The target is a bacterial transcriptional regulator of the MarR family.

Target sequence: MTEPTPEQIEKLATAFERFTRRFKVAEAAAVMQNSLNPLDIQALLFIDEHPECNLGDVARHLQVALTTMSSSADRLVRREMIERQRPEANRRSVALTITDKGQQVVAGYIDGYRASCKAMLRALDTVDQTEFLRITQQIAKYEG

Starting minibinder sequence: MSFLFYSEDEAVEYLKLFKKQYVDENGEIDEAAKNEFLDLARFYFRGIFTEEEIKRVVERVLA

The predicted pose of the binder on its target:
Amino acid sequence: MTEPTPEQIEKLATAFERFTRRFKVAEAAAVMQNSLNPLDIQALLFIDEHPECNLGDVARHLQVALTTMSSSADRLVRREMIERQRPEANRRSVALTITDKGQQVVAGYIDGYRASCKAMLRALDTVDQTEFLRITQQIAKYEG
Amino acid sequence: MSFLFYSEDEAVEYLKLFKKQYVDENGEIDEAAKNEFLDLARFYFRGIFTEEEIKRVVERVLA
């Protein structure tokens, strides 16, 4: 339909920069609480969703070198957030499994993200909250 | 992997939060740890910064 104007694009970019600042702060707090880094958290999230995945699976998903992912996995094992296992069915591979401690770290990270979302919705009245959810879901489905 | 926008200054401040994970007790970083720190920066800022910008950011953090 109507192309966005340069003024509309600039207003959105400015507002979005302020939105993302809030999420940056929340992410940093959650990560530093557990002495991890953003790669470690993303690896932990993937392992939580894919029990008994191997290191190669994580490296491919996150698009990082296997050596880099190995270092991250070593850190997570040292912090008792994941365990390494050799499954009976395929002893050539090493499976990664999240621990209870690791699941608590994931939950804490997600809670921080959700708190940022809550703060954002609190800025809006009920009508605007409904519209914001509709619009953001519409944008999230768009592939461009 | 980051979906958030950063200025170069903001990127430096963000990576400083993780610097201590890569330095020893004397504040020194060996080549292996430096390469891992650079890979972290590449992972996080992929799609936002060029390789040259990422290297500059890491250099500023480690300076």
């Amino acid at each position: 339909m109507t192309e966005p104007t340069p003024e509309q694009i600039e207003k959105l970019a400015t507002a979005f920069e302020r939105f993302t600042r809030r999420f940056k702060v929340a992410e940093a707090a959650a990560v530093m609480q557990n002495s991890l880094n953003p790669l470690d958290i993303q690896a932990l999230l993937f392992i939580d969703e894919h029990p008994e995945c191997n290191l190669g699976d994580v490296a491919r998903h996150l698009q990082v070198a296997l050596t880099t992912m190995s270092s991250s996995a070593d850190r997570l094992v040292r912090r008792e957030m994941i365990e390494r296992q050799r499954p009976e069915a395929n002893r050539r591979s090493v499976a990664l499994t999240i621990t209870d401690k690791g699941q608590q770290v994931v939950a804490g990270y997600i809670d921080g993200y959700r708190a940022s979302c809550k703060a954002m919705l609190r800025a809006l009245d009920t009508v605007d909250q409904t519209e914001f959810l509709r619009i953001t879901q519409q944008i999230a489905k768009y592939e461009g | 992997m980051s979906f958030l926008f950063y200025s170069e200054d903001e990127a430096v401040e963000y990576l400083k939060l993780f610097k201590k994970q890569y330095v020893d007790e004397n504040g020194e970083i060996d080549e292996a740890a430096k390469n891992e720190f650079l890979d972290l920066a590449r992972f996080y800022f992929r799609g936002i910064f060029t390789e040259e910008e990422i290297k500059r950011v890491v250099e500023r953090v480690l300076a």

All structures and outcomes here are computed predictions, and none comes from a measurement.

The first round gives the binder aspartate in place of Tyr14, glycine in place of Tyr22, phenylalanine in place of Glu36 and lysine in place of Arg46. The old residues hydrogen-bond, respectively, to target Glu27, Asn37, Ser71 and the backbone of Leu62 and Gln63. When these changes are introduced, predicted binding is greatly weakened. The variant cannot be placed reliably, and no single change can be blamed. The starting design remains the parent sequence, meaning the best so far.

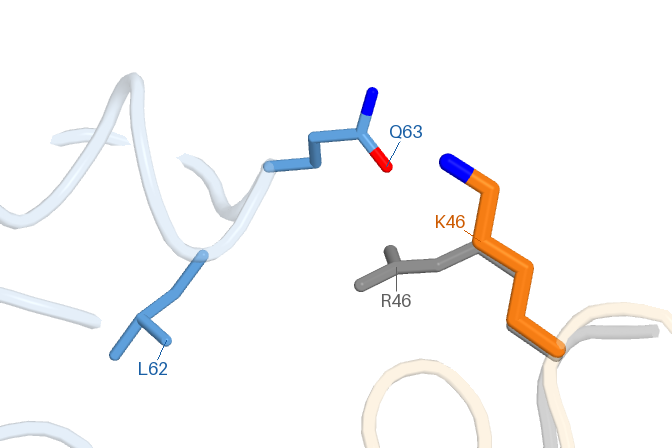
Lysine (orange) in place of binder Arg46 (gray), overlaid on the parent pose near target Leu62 and Gln63 (blue). The close-ups each come from a single predicted structure, whose polar contacts are dashed; the description keeps to bonds found in a majority of the models.

Next the binder takes threonine in place of Ser7, a loop residue without steady contact, and valine in place of Phe43, which lies in helix 2 against target Leu39, Gln42, Leu62 and Val64. What follows is better predicted binding, and both changes are kept. Val43 retains Leu39 and Gln42, while binder Asp39 gains target Val64 and the Ala65 backbone, and binder Glu36 gains target Thr68. The smaller side chain may let the helix settle closer, though it is not tested alone.

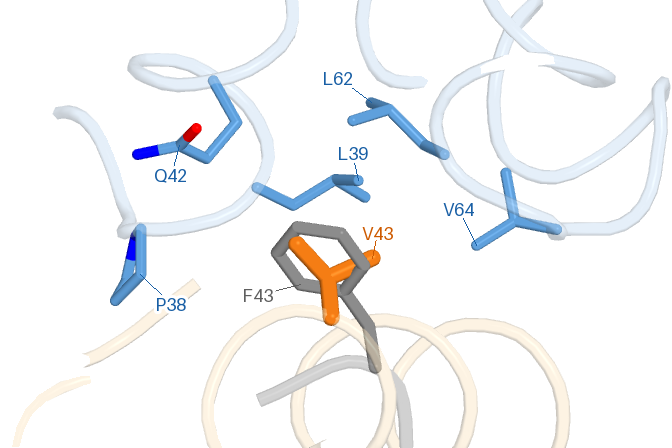
Valine in place of binder Phe43, with target Leu39, Gln42, Leu62 and Val64.

The next round puts isoleucine in place of Phe3 and lysine in place of Glu10, Tyr22 and Glu36. Phe3 has no steady partner, Glu10 pairs with target Lys24, and the other two bond to target Asn37 and Ser71. With these changes, the complex is expected to form far less readily. No dependable pose emerges, and the added positive charge may be part of the cause.

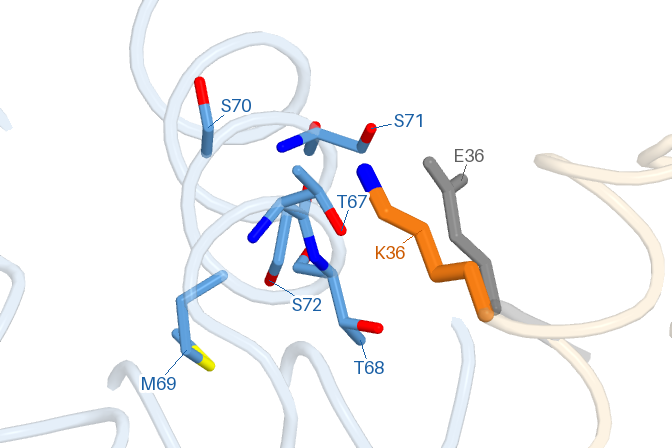
Lysine in place of binder Glu36, overlaid on the parent pose near target Thr68 and Ser71.

In helix 1, valine goes in place of Tyr14, which rests on target Ala28 and Pro38, and threonine in place of Phe18, which covers target Val31, Met32, Asn37 and Pro38. This variant is predicted to bind far less strongly than the parent sequence. Its placement is uncertain, but short, branched side chains probably cannot cover this largely nonpolar patch as the rings do.

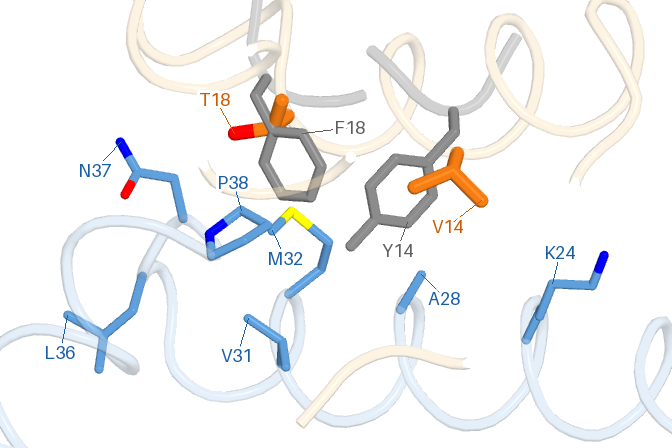
Valine in place of binder Tyr14 and threonine in place of Phe18, with target Ala28, Val31, Met32 and Pro38.

Serine is tried in place of Gln21, whose amide hydrogen-bonds from helix 1 to target Asn37 and the Leu36 backbone. The modelled variant associates less readily than the parent sequence. Ser21 holds no steady contact, presumably because it is too short to reach this target loop.

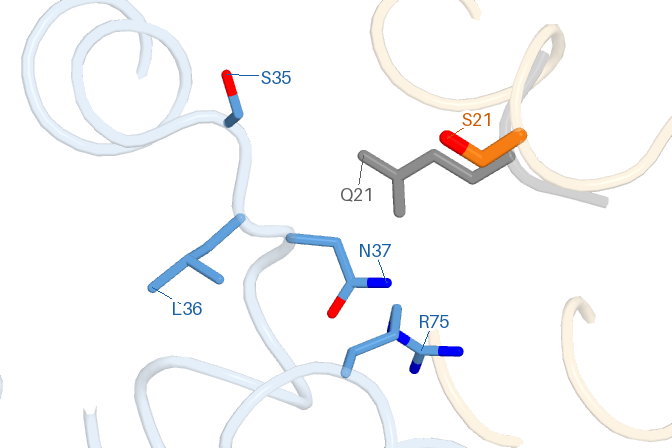
Serine in place of binder Gln21, with target Leu36 and Asn37.

Leucine in place of the same Gln21 offers that loop a nonpolar side chain. The change sharply weakens predicted binding. Leu21 only grazes target Leu36 and Asn37, and binder Glu36 trades target Ser71 for a salt bridge with Arg75. Together with serine, this suggests that position 21 needs both reach and hydrogen bonding.

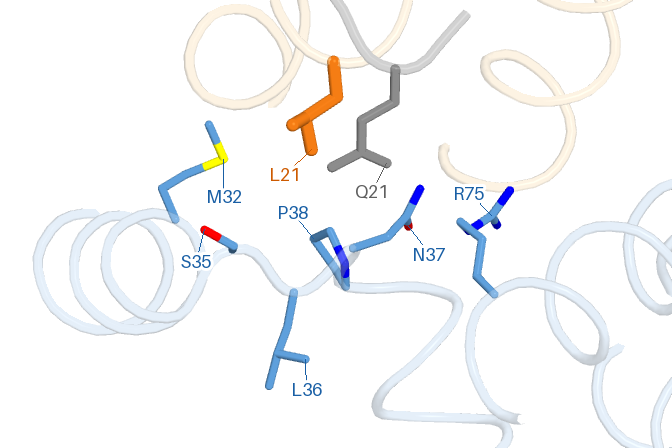
Leucine in place of binder Gln21, with target Leu36, Asn37 and Arg75.

Another round has aspartate in place of Phe3, which lacks a steady partner, and leucine in place of Glu10, which pairs with target Lys24 but sits near the like charge of Glu17. When these enter the parent sequence, computed binding is much weaker. The salt bridge disappears, as does the backbone bond from binder Phe5 to Lys24. These losses may outweigh any relief from repulsion, although Asp3 could also contribute.

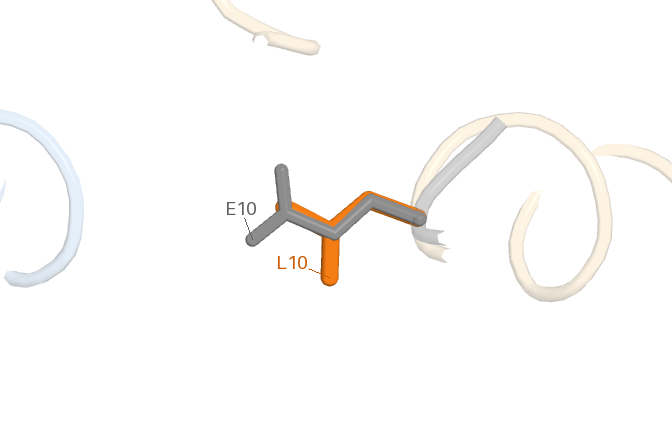
Leucine in place of binder Glu10, with the old binder overlaid on the new pose.

The binder is then given arginine in place of Tyr44, a helix 2 residue that hydrogen-bonds to target Glu27 and leans on Glu27 and Pro38. The result is enhanced predicted binding, and the change is carried forward. Arg44 still meets Pro38 and now forms a salt bridge with Glu27, which likely favors a charged partner over a neutral hydroxyl.

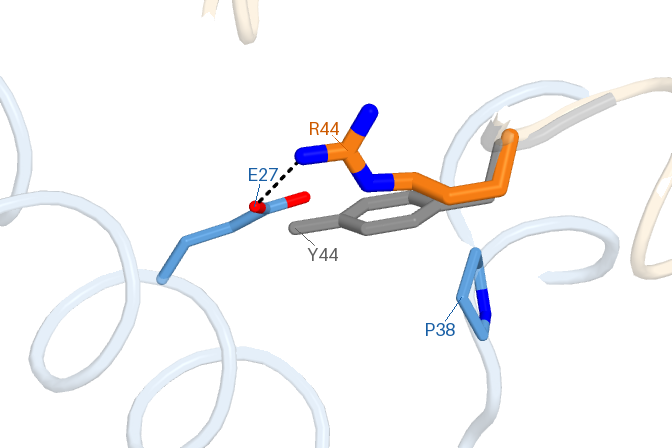
Arginine in place of binder Tyr44, with target Glu27 and Pro38.

Serine in place of Thr50 removes a methyl group from a binder loop position with no steady target contact. If the binder undergoes this change, the complex is expected to form about as readily. Ser50 finds no partner either, and the parent sequence stands.

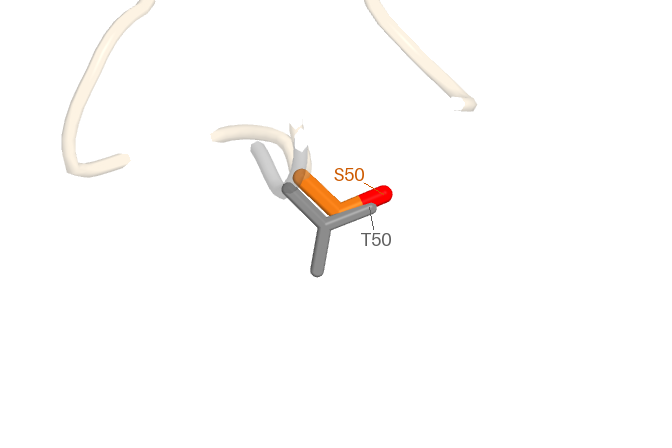
Serine in place of binder Thr50, with no target residue close enough to draw.

Serine next goes in place of both Thr50 and Ala33, a helix 2 residue that likewise has no lasting contact. The variant is predicted to bind about as strongly as the parent sequence and is not kept. Neither serine engages the target, and binder Leu4 leaves target Phe23 at little apparent cost.

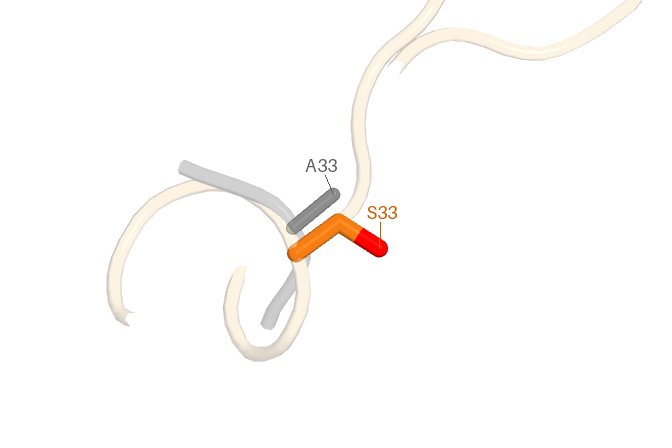
Serine in place of binder Ala33, with no target residue close enough to draw.

The following round combines tyrosine in place of Phe5, histidine in place of Lys20, serine in place of Ala33 and leucine in place of Phe49. Only Phe5 has a steady contact, a backbone hydrogen bond to target Lys24. The modelled variant associates more readily and becomes the parent sequence. Tyr5 keeps that bond, the others gain no partner, and binder Arg46 loses a hydrogen bond to target Gln63, so the contacts do not explain the gain.

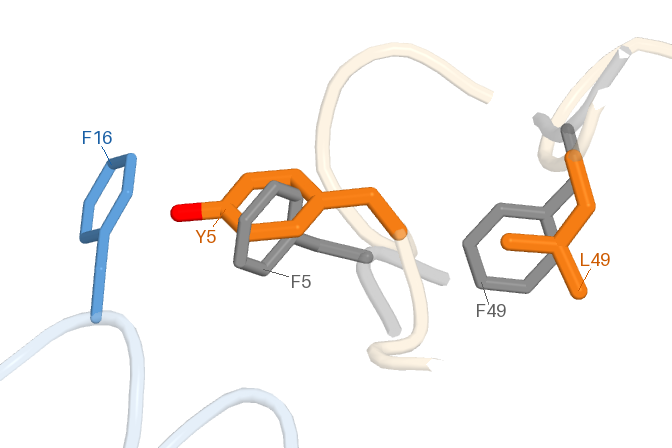
Tyrosine in place of binder Phe5 and leucine in place of Phe49, with target Phe16.

Threonine in place of Leu4, which touches target Thr20, comes with leucine in place of Asp39, which lies against target Val64 and hydrogen-bonds to Thr68 and the Ala65 backbone. The pair greatly weakens predicted binding. No reliable pose is found. Leucine cannot make the aspartate's hydrogen bonds, a plausible cause that is not isolated here.

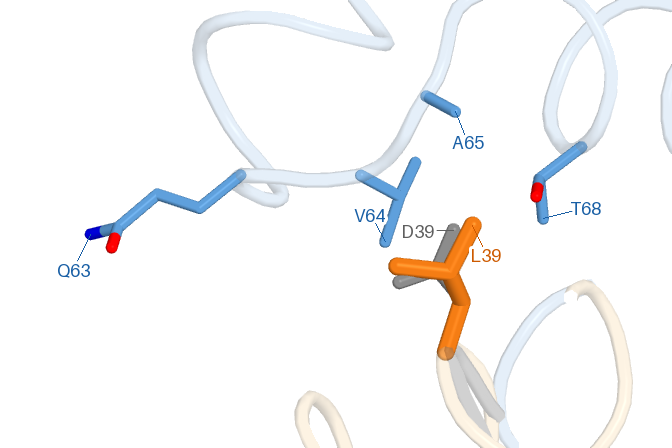
Leucine in place of binder Asp39, overlaid on the parent pose near target Val64, Ala65 and Thr68.

Valine in place of that same Asp39 is paired with phenylalanine in place of Leu17, which rests on target Met32. When both are introduced, predicted binding falls steeply, and the binder's position is unresolved. Valine also lacks a polar group and suits helices poorly, while the larger ring may crowd Met32.

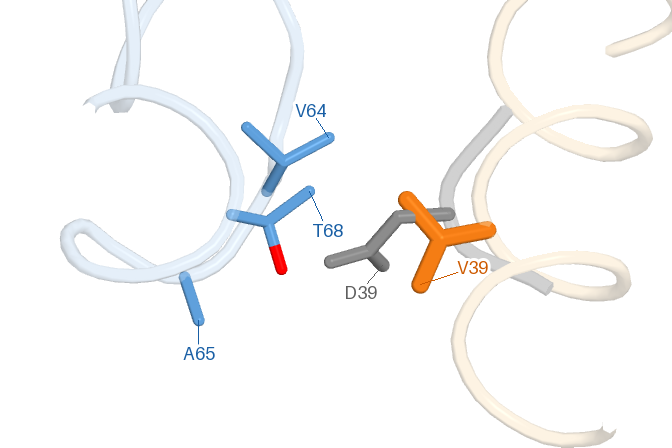
Valine in place of binder Asp39, with target Val64, Ala65 and Thr68.

The binder next receives glutamine in place of Tyr6, which lies along target Lys24, and arginine in place of Glu36, which meets target Thr68 and Ser71. What follows is a large impairment of computed binding. Arg36 keeps both partners, but Gln6 hardly reaches Lys24, binder Tyr5 loses its backbone bond, and binder Tyr14 no longer presses against target Glu27 and Ala28. Loosening around Lys24 may be responsible, though the charge reversal cannot be excluded.

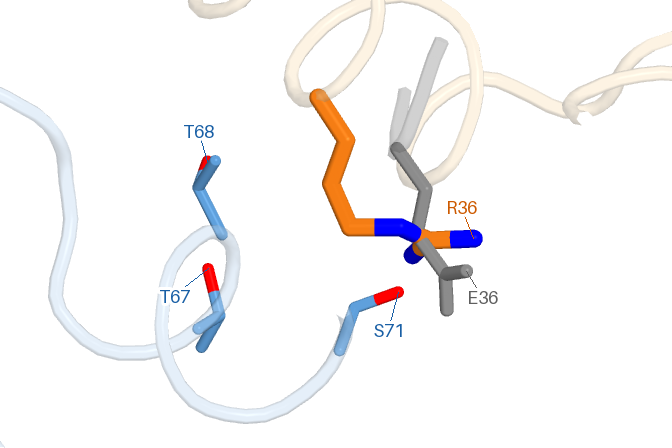
Arginine in place of binder Glu36, with target Thr67, Thr68 and Ser71.

A further round puts leucine in place of Tyr14, glutamate in place of Phe18, phenylalanine in place of Tyr22 and glutamate in place of Asp39. The old rings contact target residues between Glu27 and Pro38, and Asp39 bonds to target Ala65 and Thr68. So changed, the binder is expected to form its complex far less readily. There is no trustworthy pose, but a charge on the nonpolar patch and the missing tyrosine hydroxyls are both plausible costs.

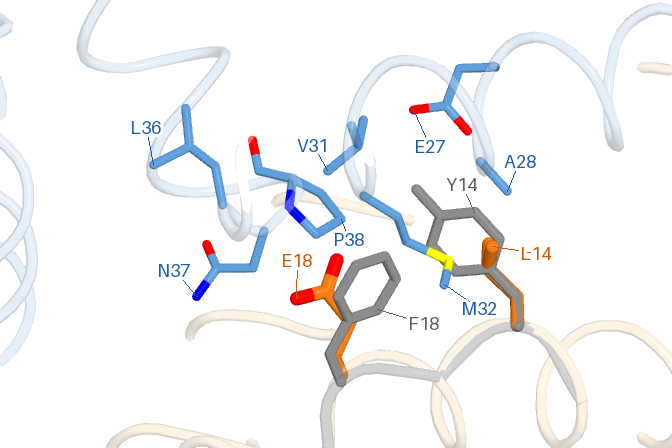
Leucine in place of binder Tyr14 and glutamate in place of Phe18, overlaid on the parent pose near target Glu27, Val31, Met32 and Pro38.

Asparagine is tried alone in place of Tyr22, a hydrogen-bond partner of target Asn37. The variant is predicted to bind less strongly than the parent sequence. Asn22 is polar but probably too short, as it makes no lasting contact. Elsewhere, binder Leu4 leaves target Thr20 and binder Glu10 gains a salt bridge with target Arg21.

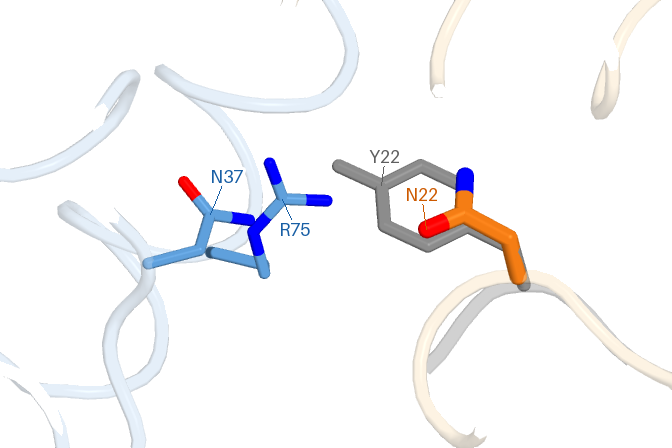
Asparagine in place of binder Tyr22, with target Asn37 and Arg75.

Next come aspartate in place of Leu4, phenylalanine in place of Tyr6, leucine in place of Phe18 and threonine in place of Glu36. On the target, the old residues touch, in order, Thr20, Lys24, the patch around Met32, and Thr68 with Ser71. The modelled variant associates far less readily. It has no well-defined pose, so reduced packing at positions 4 and 18 is only a possible reason.

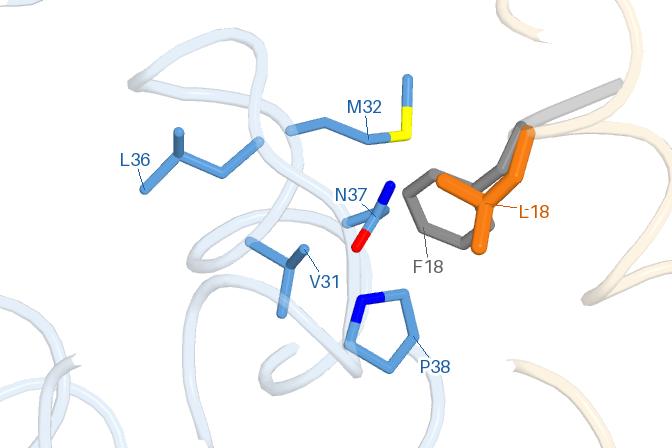
Leucine in place of binder Phe18, overlaid on the parent pose near target Val31, Met32, Asn37 and Pro38.

Phenylalanine in place of Tyr5, Tyr6 and Val43 is combined with tyrosine in place of Arg44. The old tyrosines meet target Lys24, Val43 touches target Leu39 and Gln42, and Arg44 pairs with target Glu27. These changes greatly weaken predicted binding. The Lys24 contacts survive and Phe43 regains target Leu62 and Val64, but the Glu27 salt bridge becomes a hydrogen bond and binder Asp39 loses target Val64 and Ala65. Undoing the earlier helix 2 changes is the likeliest cause.

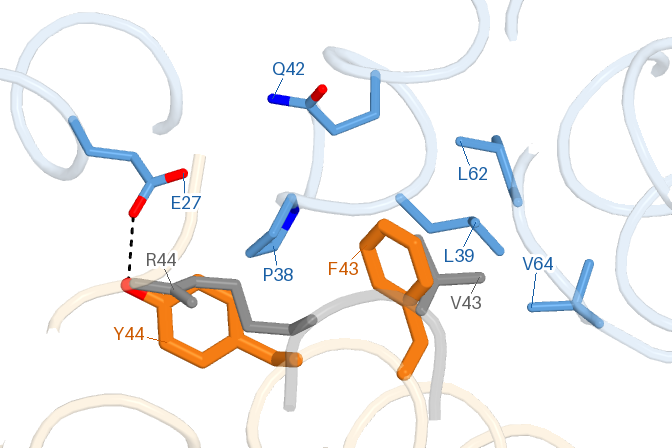
Phenylalanine in place of binder Val43 and tyrosine in place of Arg44, with target Glu27, Leu39, Gln42, Leu62 and Val64.

The best design overall carries Tyr5, Thr7, His20, Ser33, Val43, Arg44 and Leu49, and is predicted to bind far better than the starting design.

Its sequence: MSFLYYTEDEAVEYLKLFKHQYVDENGEIDEASKNEFLDLARVRFRGILTEEEIKRVVERVLA

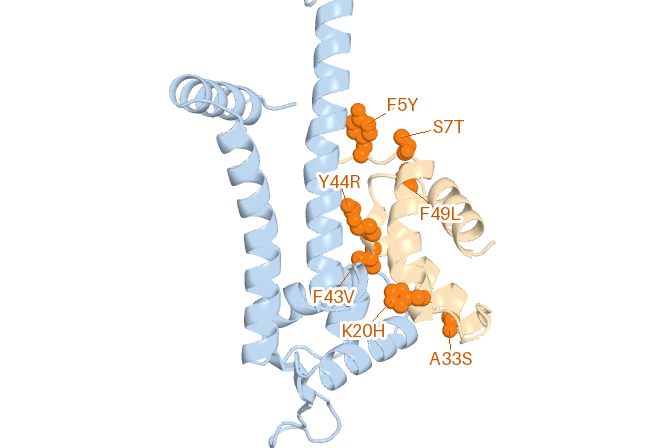
The final complex, with the target pale blue, the binder pale orange and the side chains that differ from the start as orange spheres.

Against this target, the predictions favor a helix 1 with aromatic rings at positions 14 and 18, alongside Leu17, covering target Ala28, Val31, Met32 and Pro38. They also favor long hydrogen-bonding side chains, Gln21 and Tyr22, that reach target Asn37. In helix 2 they favor arginine at 44 for target Glu27, aspartate at 39 for target Ala65 and Thr68, and a small nonpolar residue at 43, which seems to let Asp39 approach. Binder Tyr6, Glu10 and the backbone at position 5 hold target Lys24.

The predictions disfavor shortening positions 21 or 22, making 21 or 39 nonpolar, shrinking or charging the rings at 14 and 18, and giving up the contacts with target Lys24. The evidence is firmest at 21, 22 and 44, where changes are tested alone, and the other preferences are inferred from combined changes.